The binder, a nanobody, covered one face of a cupin domain from Brevibacterium: a patch of β-strands with neighbouring loops and part of the flexible-looking N-terminal stretch. All structures and binding effects described here were computed, not observed.

Target sequence: MSTESTGAETSRAVGGFGGAGSGAGDTGAGSGAGDTGATGEVQLDNGIFRVTRWTIEPGGVIPMHRHEHEYVVVPMVTDTMHVRNSDGTELTAELQAGVSYTRPAGSEHEASNPDGEDAVIFVEVERL

Starting binder: QVKLQESGGGLVQPGESLTLSCAVSVRISRFVEFGWYRQAPGKQREMVASIAQIGQRMYLDSVKGRFTVSRDNTKNTVKLQMNSLKPEDTAIYYCNALEGRRRKYEDYWGQGTQVTVSS

In silico complex, binder last:
Amino acid sequence: MSTESTGAETSRAVGGFGGAGSGAGDTGAGSGAGDTGATGEVQLDNGIFRVTRWTIEPGGVIPMHRHEHEYVVVPMVTDTMHVRNSDGTELTAELQAGVSYTRPAGSEHEASNPDGEDAVIFVEVERL
Amino acid sequence: QVKLQESGGGLVQPGESLTLSCAVSVRISRFVEFGWYRQAPGKQREMVASIAQIGQRMYLDSVKGRFTVSRDNTKNTVKLQMNSLKPEDTAIYYCNALEGRRRKYEDYWGQGTQVTVSS
Repeated sequence: MSTESTGAETSRAVGGFGGAGSGAGDTGAGSGAGDTGATGEVQLDNGIFRVTRWTIEPGGVIPMHRHEHEYVVVPMVTDTMHVRNSDGTELTAELQAGVSYTRPAGSEHEASNPDGEDAVIFVEVERL
Repeated sequence: QVKLQESGGGLVQPGESLTLSCAVSVRISRFVEFGWYRQAPGKQREMVASIAQIGQRMYLDSVKGRFTVSRDNTKNTVKLQMNSLKPEDTAIYYCNALEGRRRKYEDYWGQGTQVTVSS
């Protein structure tokens, strides 16, 4: 694991969304809809940036995944999203449409929309 | 040198409020994220709340609706308002700052402040 921080917490919450690390084709990443209720559409992968638009339907989940790269999250809607880290910590991220933020590599979590009436939609820009 | 100093901890009764403050020795606009973490005896340190550079916030489910994280660029501080405190909120609370530059991320930590909610 590459960490850019000293003594990093295993439970560091990231407002992270995302596909399965660097490998497309695992659950919830880079392809059409599956049984998870979340879809990721890769819009660009030029070896420097990978841009994925994620949609999490009500009750849907992007299954546990690890971010191998730092990334930017661009929410497309104003809503909340639930995050469960690999250590079981459960968090709520407040999203504001068009208000972007960055996250370091190394987080491992699942992202879901358990209580929503509408889809949670965001764009994730990874720097490979 | 980046230094973080927490203050505002103490002993309170259930249902009371505390405001934690984190004084930062450099301009807080330098950091991509601030976080409040806590560690109770015998437990792992856990994130309680975070606030990104332009205001996106994240909360531990058990504190959502009771705790509010904020930043004050004028006073160069980050705060955690803790309302409706419960005995399970008893812990040492740490301020964290995350700096990101040139594909490197670096955490800075305060020394912590004790919050004790009597039972």

Residues are numbered sequentially along each chain, without an antibody scheme. Every swap was made in the binder, on the best design so far, called the baseline.

## Variant 1: positions 59 and 98

The swaps were tyrosine 59 to glutamine and leucine 98 to glutamine. In CDR2, Tyr59 paired its backbone with target Thr92 and lay against Glu94; in CDR3, Leu98 rested on target Arg12 and Pro104. The variant was predicted to bind less strongly. No reliable pose emerged, so although both swaps removed nonpolar surface, neither could be blamed alone.

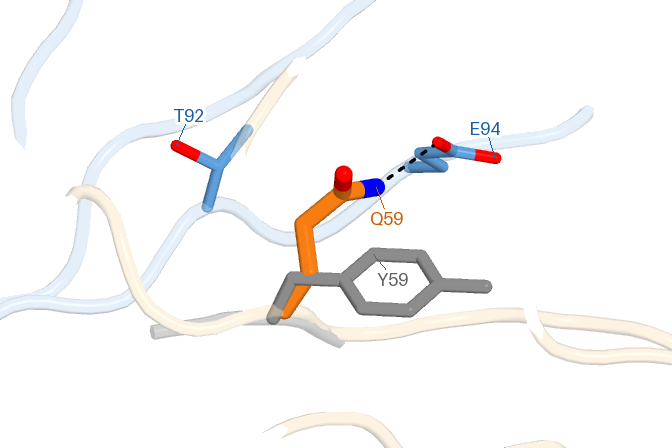
Tyrosine 59 to glutamine by target Thr92 and Glu94, with the old side chain gray, the new one orange and target residues blue. Dashes in these pictures mark polar contacts in a single prediction; only those that persist from model to model count as bonds in the text.

## Variant 2: positions 57 and 105

Arginine 57 to lysine came with tyrosine 105 to asparagine. Arg57 in CDR2 held target Glu94 through a backbone hydrogen bond and a salt bridge. Tyr105 in CDR3 hydrogen-bonded to target Glu70 and Thr102 and packed against Glu70 and Pro104. This pair was modelled as looser than the baseline. The complex could not be placed with confidence; losing the ring was one possible cause.

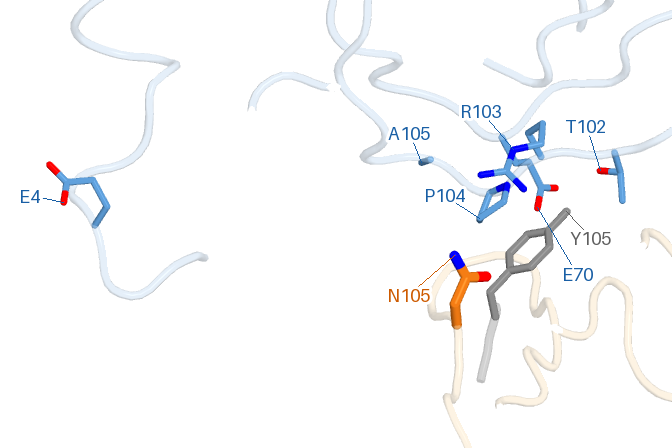
Tyrosine 105 to asparagine near target Glu70, Thr102 and Pro104.

## Variant 3: position 105

Tyrosine 105 to arginine changed only the residue facing target Glu70, Thr102 and Pro104. Predicted engagement with the target faded. Again there was no dependable pose, suggesting that a positive charge near Glu70 could not replace an aromatic ring here.

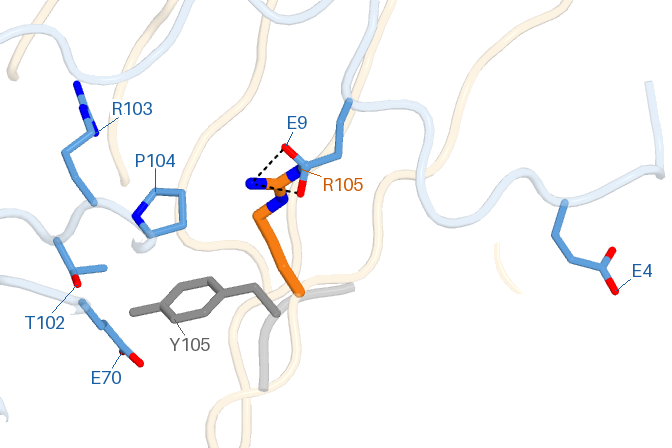
Tyrosine 105 to arginine near target Glu70, Thr102 and Pro104.

## Variant 4: positions 103 and 106

Arginine 103 to glycine was combined with glutamate 106 to tyrosine, both in CDR3. Binder Arg103 lay against the like-charged target Arg127 and hydrogen-bonded to the backbone of Leu128, while Glu106 grazed target Glu4. The binder was predicted to bind about as before. The pose shifted, with Tyr106 lying along target Gly7, Ala8 and Glu9 and Gly103 just brushing Glu70. Contacts with target Ser11, Ala13 and Gly15 vanished, perhaps cancelling the gains.

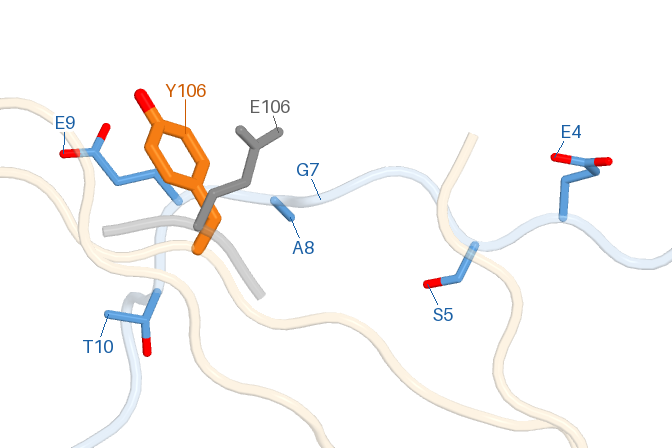
Glutamate 106 to tyrosine beside target Glu4, Gly7, Ala8 and Glu9.

## Variant 5: positions 103 and 105

Arginine 103 to alanine accompanied tyrosine 105 to leucine, altering the residues that met target Arg127 and Leu128, and Glu70, Thr102 and Pro104, respectively. Predicted affinity was reduced, and no trustworthy pose was found. Leucine, lacking a ring or hydrogen-bonding group, was the likelier culprit given the other swaps at 105.

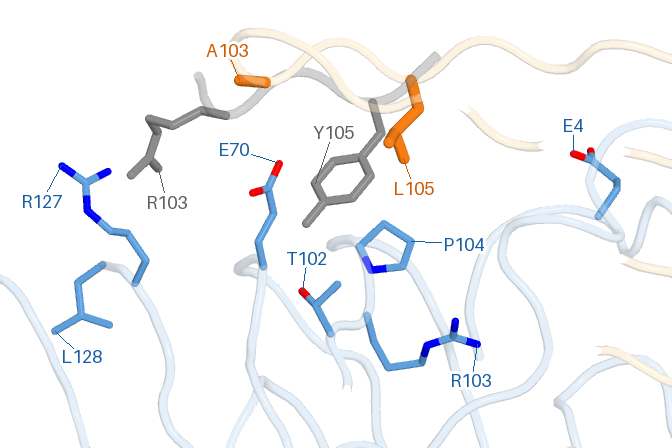
Tyrosine 105 to leucine and arginine 103 to alanine near target Glu70, Pro104 and Arg127.

## Variant 6: position 100

Glycine 100 to arginine added a side chain at a CDR3 position with no steady target contact. The variant was predicted to bind far more strongly, and it became the baseline. Arg100 formed a salt bridge with target Glu70, which apparently outweighed its nearness to the positive target Arg127. Binder Tyr37 and Met47 also gained contacts with target Ala8 and Ser11.

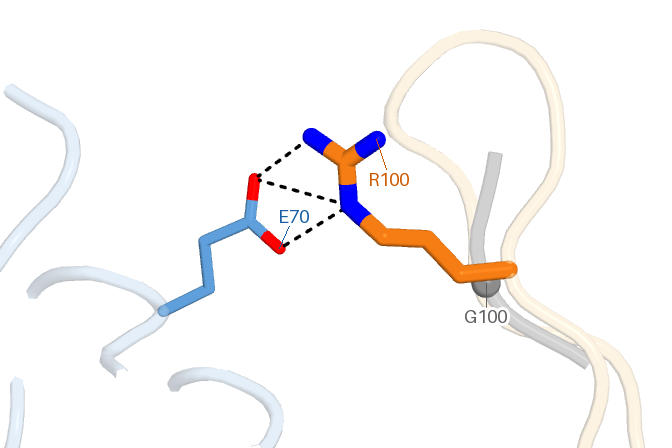
Glycine 100 to arginine beside target Glu70.

## Variant 7: positions 57 and 106

Arginine 57 to lysine was paired with glutamate 106 to tyrosine. Arg57 had its backbone bond and salt bridge to target Glu94; Glu106 had no lasting partner. The result was computed to be tighter than the baseline, and both swaps were kept. In a shifted pose, Lys57 retained only the backbone bond, Tyr106 packed against target Glu9, and binder Asp107 hydrogen-bonded to target Thr10. Removing a negative charge near Glu9 may have helped, but neither swap was tested alone.

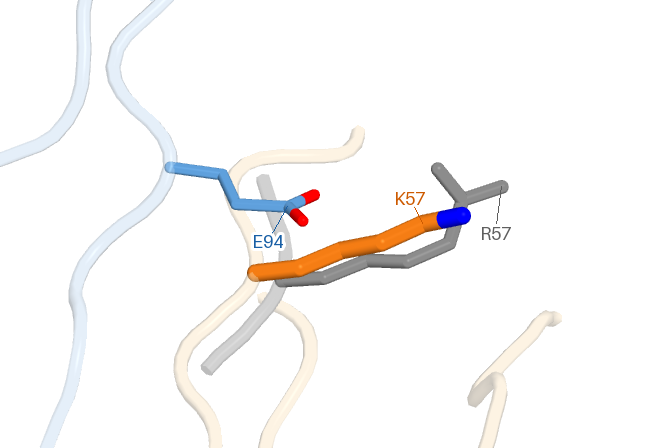
Arginine 57 to lysine beside target Glu94.

## Variant 8: position 105

Tyrosine 105 to tryptophan replaced the ring that touched target Glu70, Thr102 and Pro104. Modelled engagement intensified, and this became the baseline. Trp105 kept a hydrogen bond to Glu70, spread across target Thr10, Glu70, Thr102, Arg103 and Pro104, and paired its backbone with Thr10. The site seemed to suit a broad aromatic group that could donate a hydrogen bond, a combination that asparagine, arginine and leucine lacked.

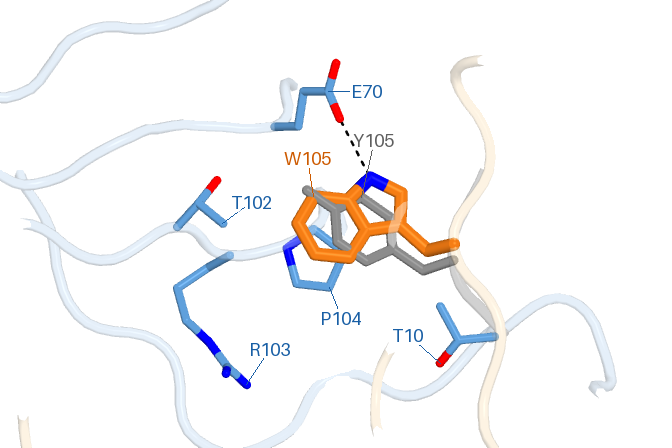
Tyrosine 105 to tryptophan among target Thr10, Glu70, Thr102, Arg103 and Pro104.

## Variant 9: position 56

Glutamine 56 to isoleucine changed a CDR2 residue resting on target Tyr101. The binder was expected to bind much as before, so the baseline stood. Ile56 touched target Phe17, Leu95, Gln96 and Val99 as well as Tyr101, yet this wider packing brought no clear predicted benefit.

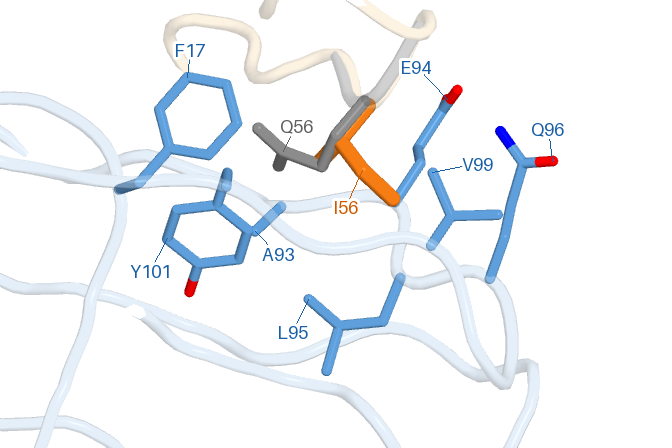
Glutamine 56 to isoleucine among target Phe17, Leu95, Val99 and Tyr101.

## Variant 10: position 107

Aspartate 107 to glutamine neutralized a CDR3 residue that bonded to the target Ala8 backbone and Thr10 and made a salt bridge with Arg12. Predicted affinity was essentially unchanged, and the swap was not kept. Gln107 only skimmed target Ser5, Gly7 and Ala8. Those polar bonds may have been worth little along such a mobile-looking segment.

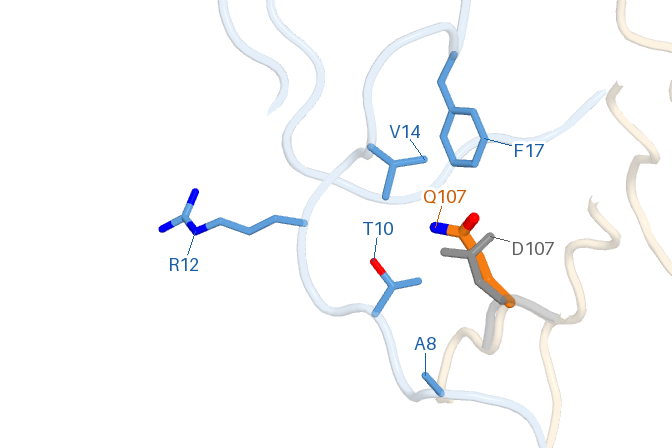
Aspartate 107 to glutamine near target Ala8, Thr10 and Arg12.

## Variant 11: position 58

Methionine 58 to leucine altered a CDR2 side chain nestled among target Gly15, Phe17, Leu91 and Ala93. The variant was expected to bind less strongly. Leu58 had similar neighbours, but binder Met47 lost target Leu91, and binder Lys64 lost its salt bridge to target Glu94. The branched side chain may have fitted less well than flexible methionine.

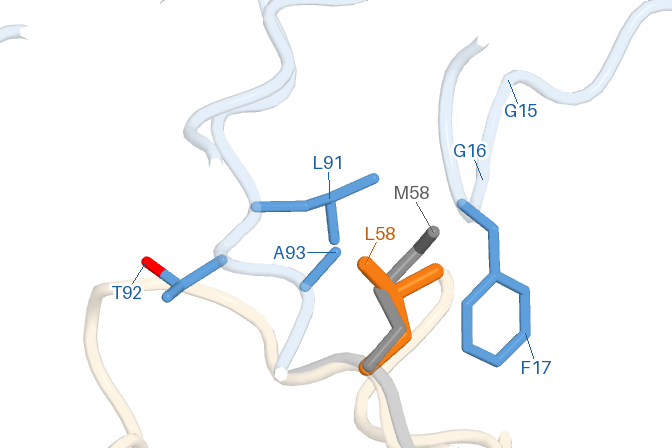
Methionine 58 to leucine among target Phe17, Leu91 and Ala93.

## Variant 12: position 32

Valine 32 to serine changed the CDR1 residue packed against target Thr102. This variant was modelled as looser than the baseline. Ser32 hardly reached Thr102, and binder Trp105 stopped packing against target Glu70, suggesting that valine's nonpolar bulk supported this corner.

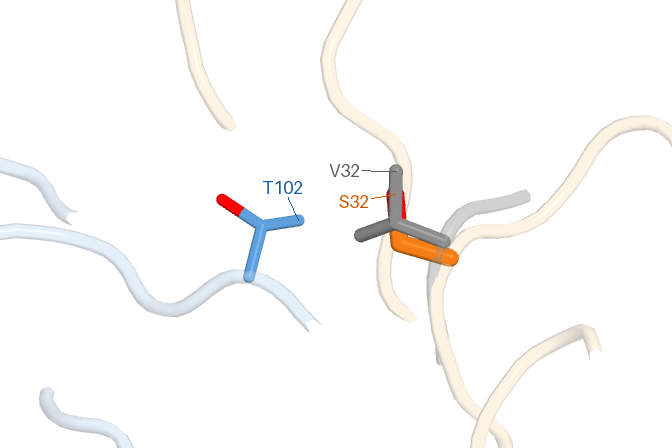
Valine 32 to serine beside target Thr102.

## Variant 13: positions 32 and 100

Valine 32 to tyrosine came with arginine 100 to phenylalanine, affecting the packing on target Thr102 and the salt bridge to target Glu70. Predicted engagement fell sharply. Tyr32 still touched Thr102 and bonded to its backbone, but Phe100 found no steady partner, and binder Trp105 lost Glu70 too. Releasing Glu70 was the likely cause, though crowding by Tyr32 could not be excluded.

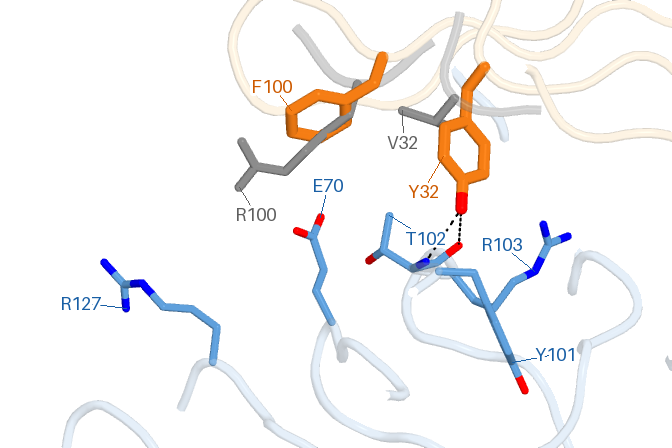
Valine 32 to tyrosine and arginine 100 to phenylalanine near target Glu70, Thr102 and Arg127.

## Variant 14: position 54

Isoleucine 54 to glycine removed a CDR2 side chain that leaned on target Val99. The binder was predicted to bind more readily and became the baseline. Gly54 scarcely met Val99, so the contacts did not explain the gain; glycine may have let the loop turn more comfortably.

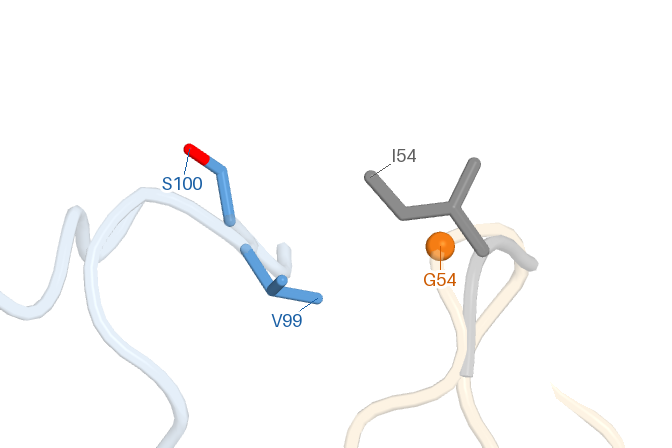
Isoleucine 54 to glycine near target Val99 and Ser100.

## Variant 15: position 107

Aspartate 107 to tyrosine put a ring in place of the residue bonded to target Ala8, Thr10 and Arg12. Predicted affinity stayed about level, and the baseline stood. The pose moved, Tyr107 merely brushed target Pro104, and binder Trp105 and Tyr106 let go of target Thr10 and Ala8. As with glutamine, these N-terminal contacts appeared dispensable.

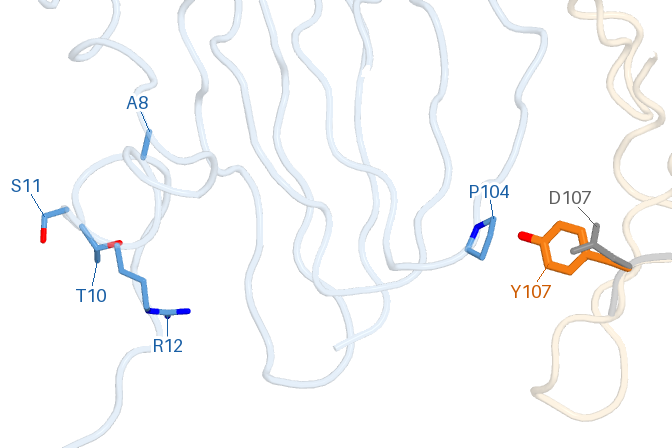
Aspartate 107 to tyrosine near target Ala8, Thr10, Arg12 and Pro104.

## Variant 16: position 59

Tyrosine 59 to tryptophan enlarged the residue that paired with target Thr92 and lay on Glu94. The variant was predicted to bind less strongly. Trp59 kept both contacts and added packing on Thr92, while binder Gln56 gained bonds to the target Val99 and Ser100 backbone and binder Gln111 lost target Thr3. These changes offered no clear reason for the decline.

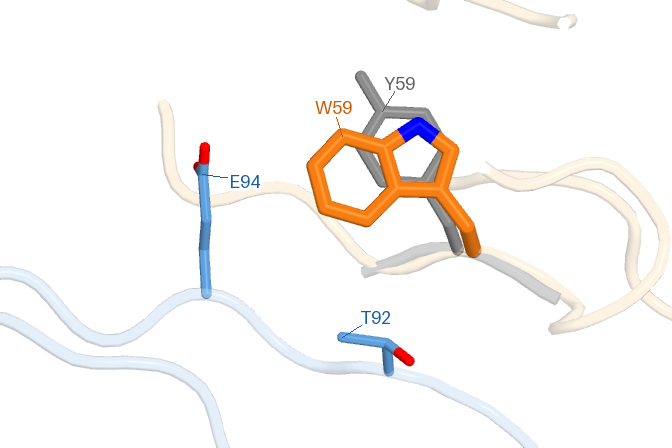
Tyrosine 59 to tryptophan beside target Thr92 and Glu94.

## Variant 17: position 103

Arginine 103 to glycine removed a binder charge lying close to target Arg127. The result was predicted to be indistinguishable from the baseline and was not kept. Gly103 made no steady contact, and a few contacts with the target's N-terminal stretch were exchanged. Any repulsion from Arg127 seemed to cost little.

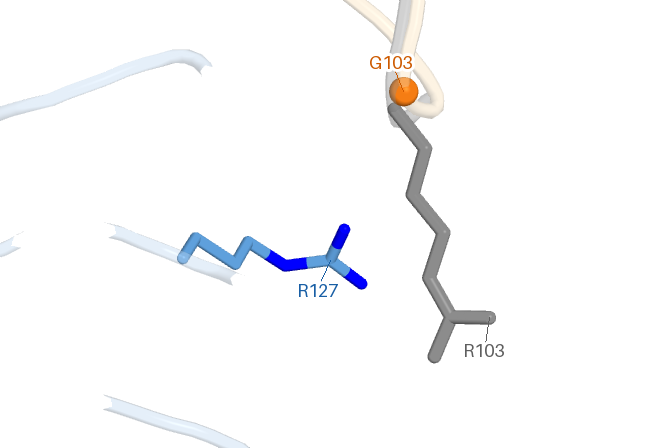
Arginine 103 to glycine near target Arg127.

## What the target wanted

The best design was variant 14, carrying Gly54, Lys57, Arg100, Trp105 and Tyr106. It was predicted to bind far better than the start, with a confidently modelled interface.

Final binder: QVKLQESGGGLVQPGESLTLSCAVSVRISRFVEFGWYRQAPGKQREMVASIAQGGQKMYLDSVKGRFTVSRDNTKNTVKLQMNSLKPEDTAIYYCNALERRRRKWYDYWGQGTQVTVSS

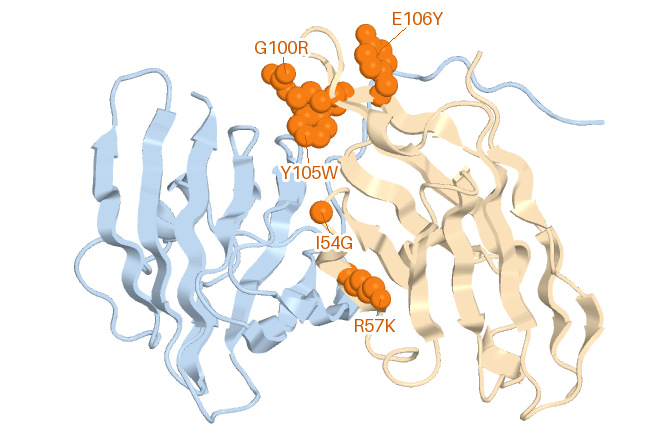
The final complex, with the target pale blue, the binder pale orange and side chains that differ from the start as orange spheres.

The predictions favored two anchors. Around target Glu70, Thr102 and Pro104, they favored a positive arginine at binder position 100, a large hydrogen-bonding aromatic at 105 and nonpolar valine at 32. Along the target strand from Glu90 to Glu94, binder Lys57, Tyr59 and Asp61 paired backbone to backbone, with flexible methionine preferred at 58 and tyrosine at 59. Glycine was favored at 54, and Lys57 and Tyr106 earned credit only as a pair.

Positions 56, 103 and 107 tolerated the swaps tried. The predictions argued against a non-aromatic residue at 105, serine at 32, leucine at 58, tryptophan at 59, and changes that loosened the hold on target Glu70.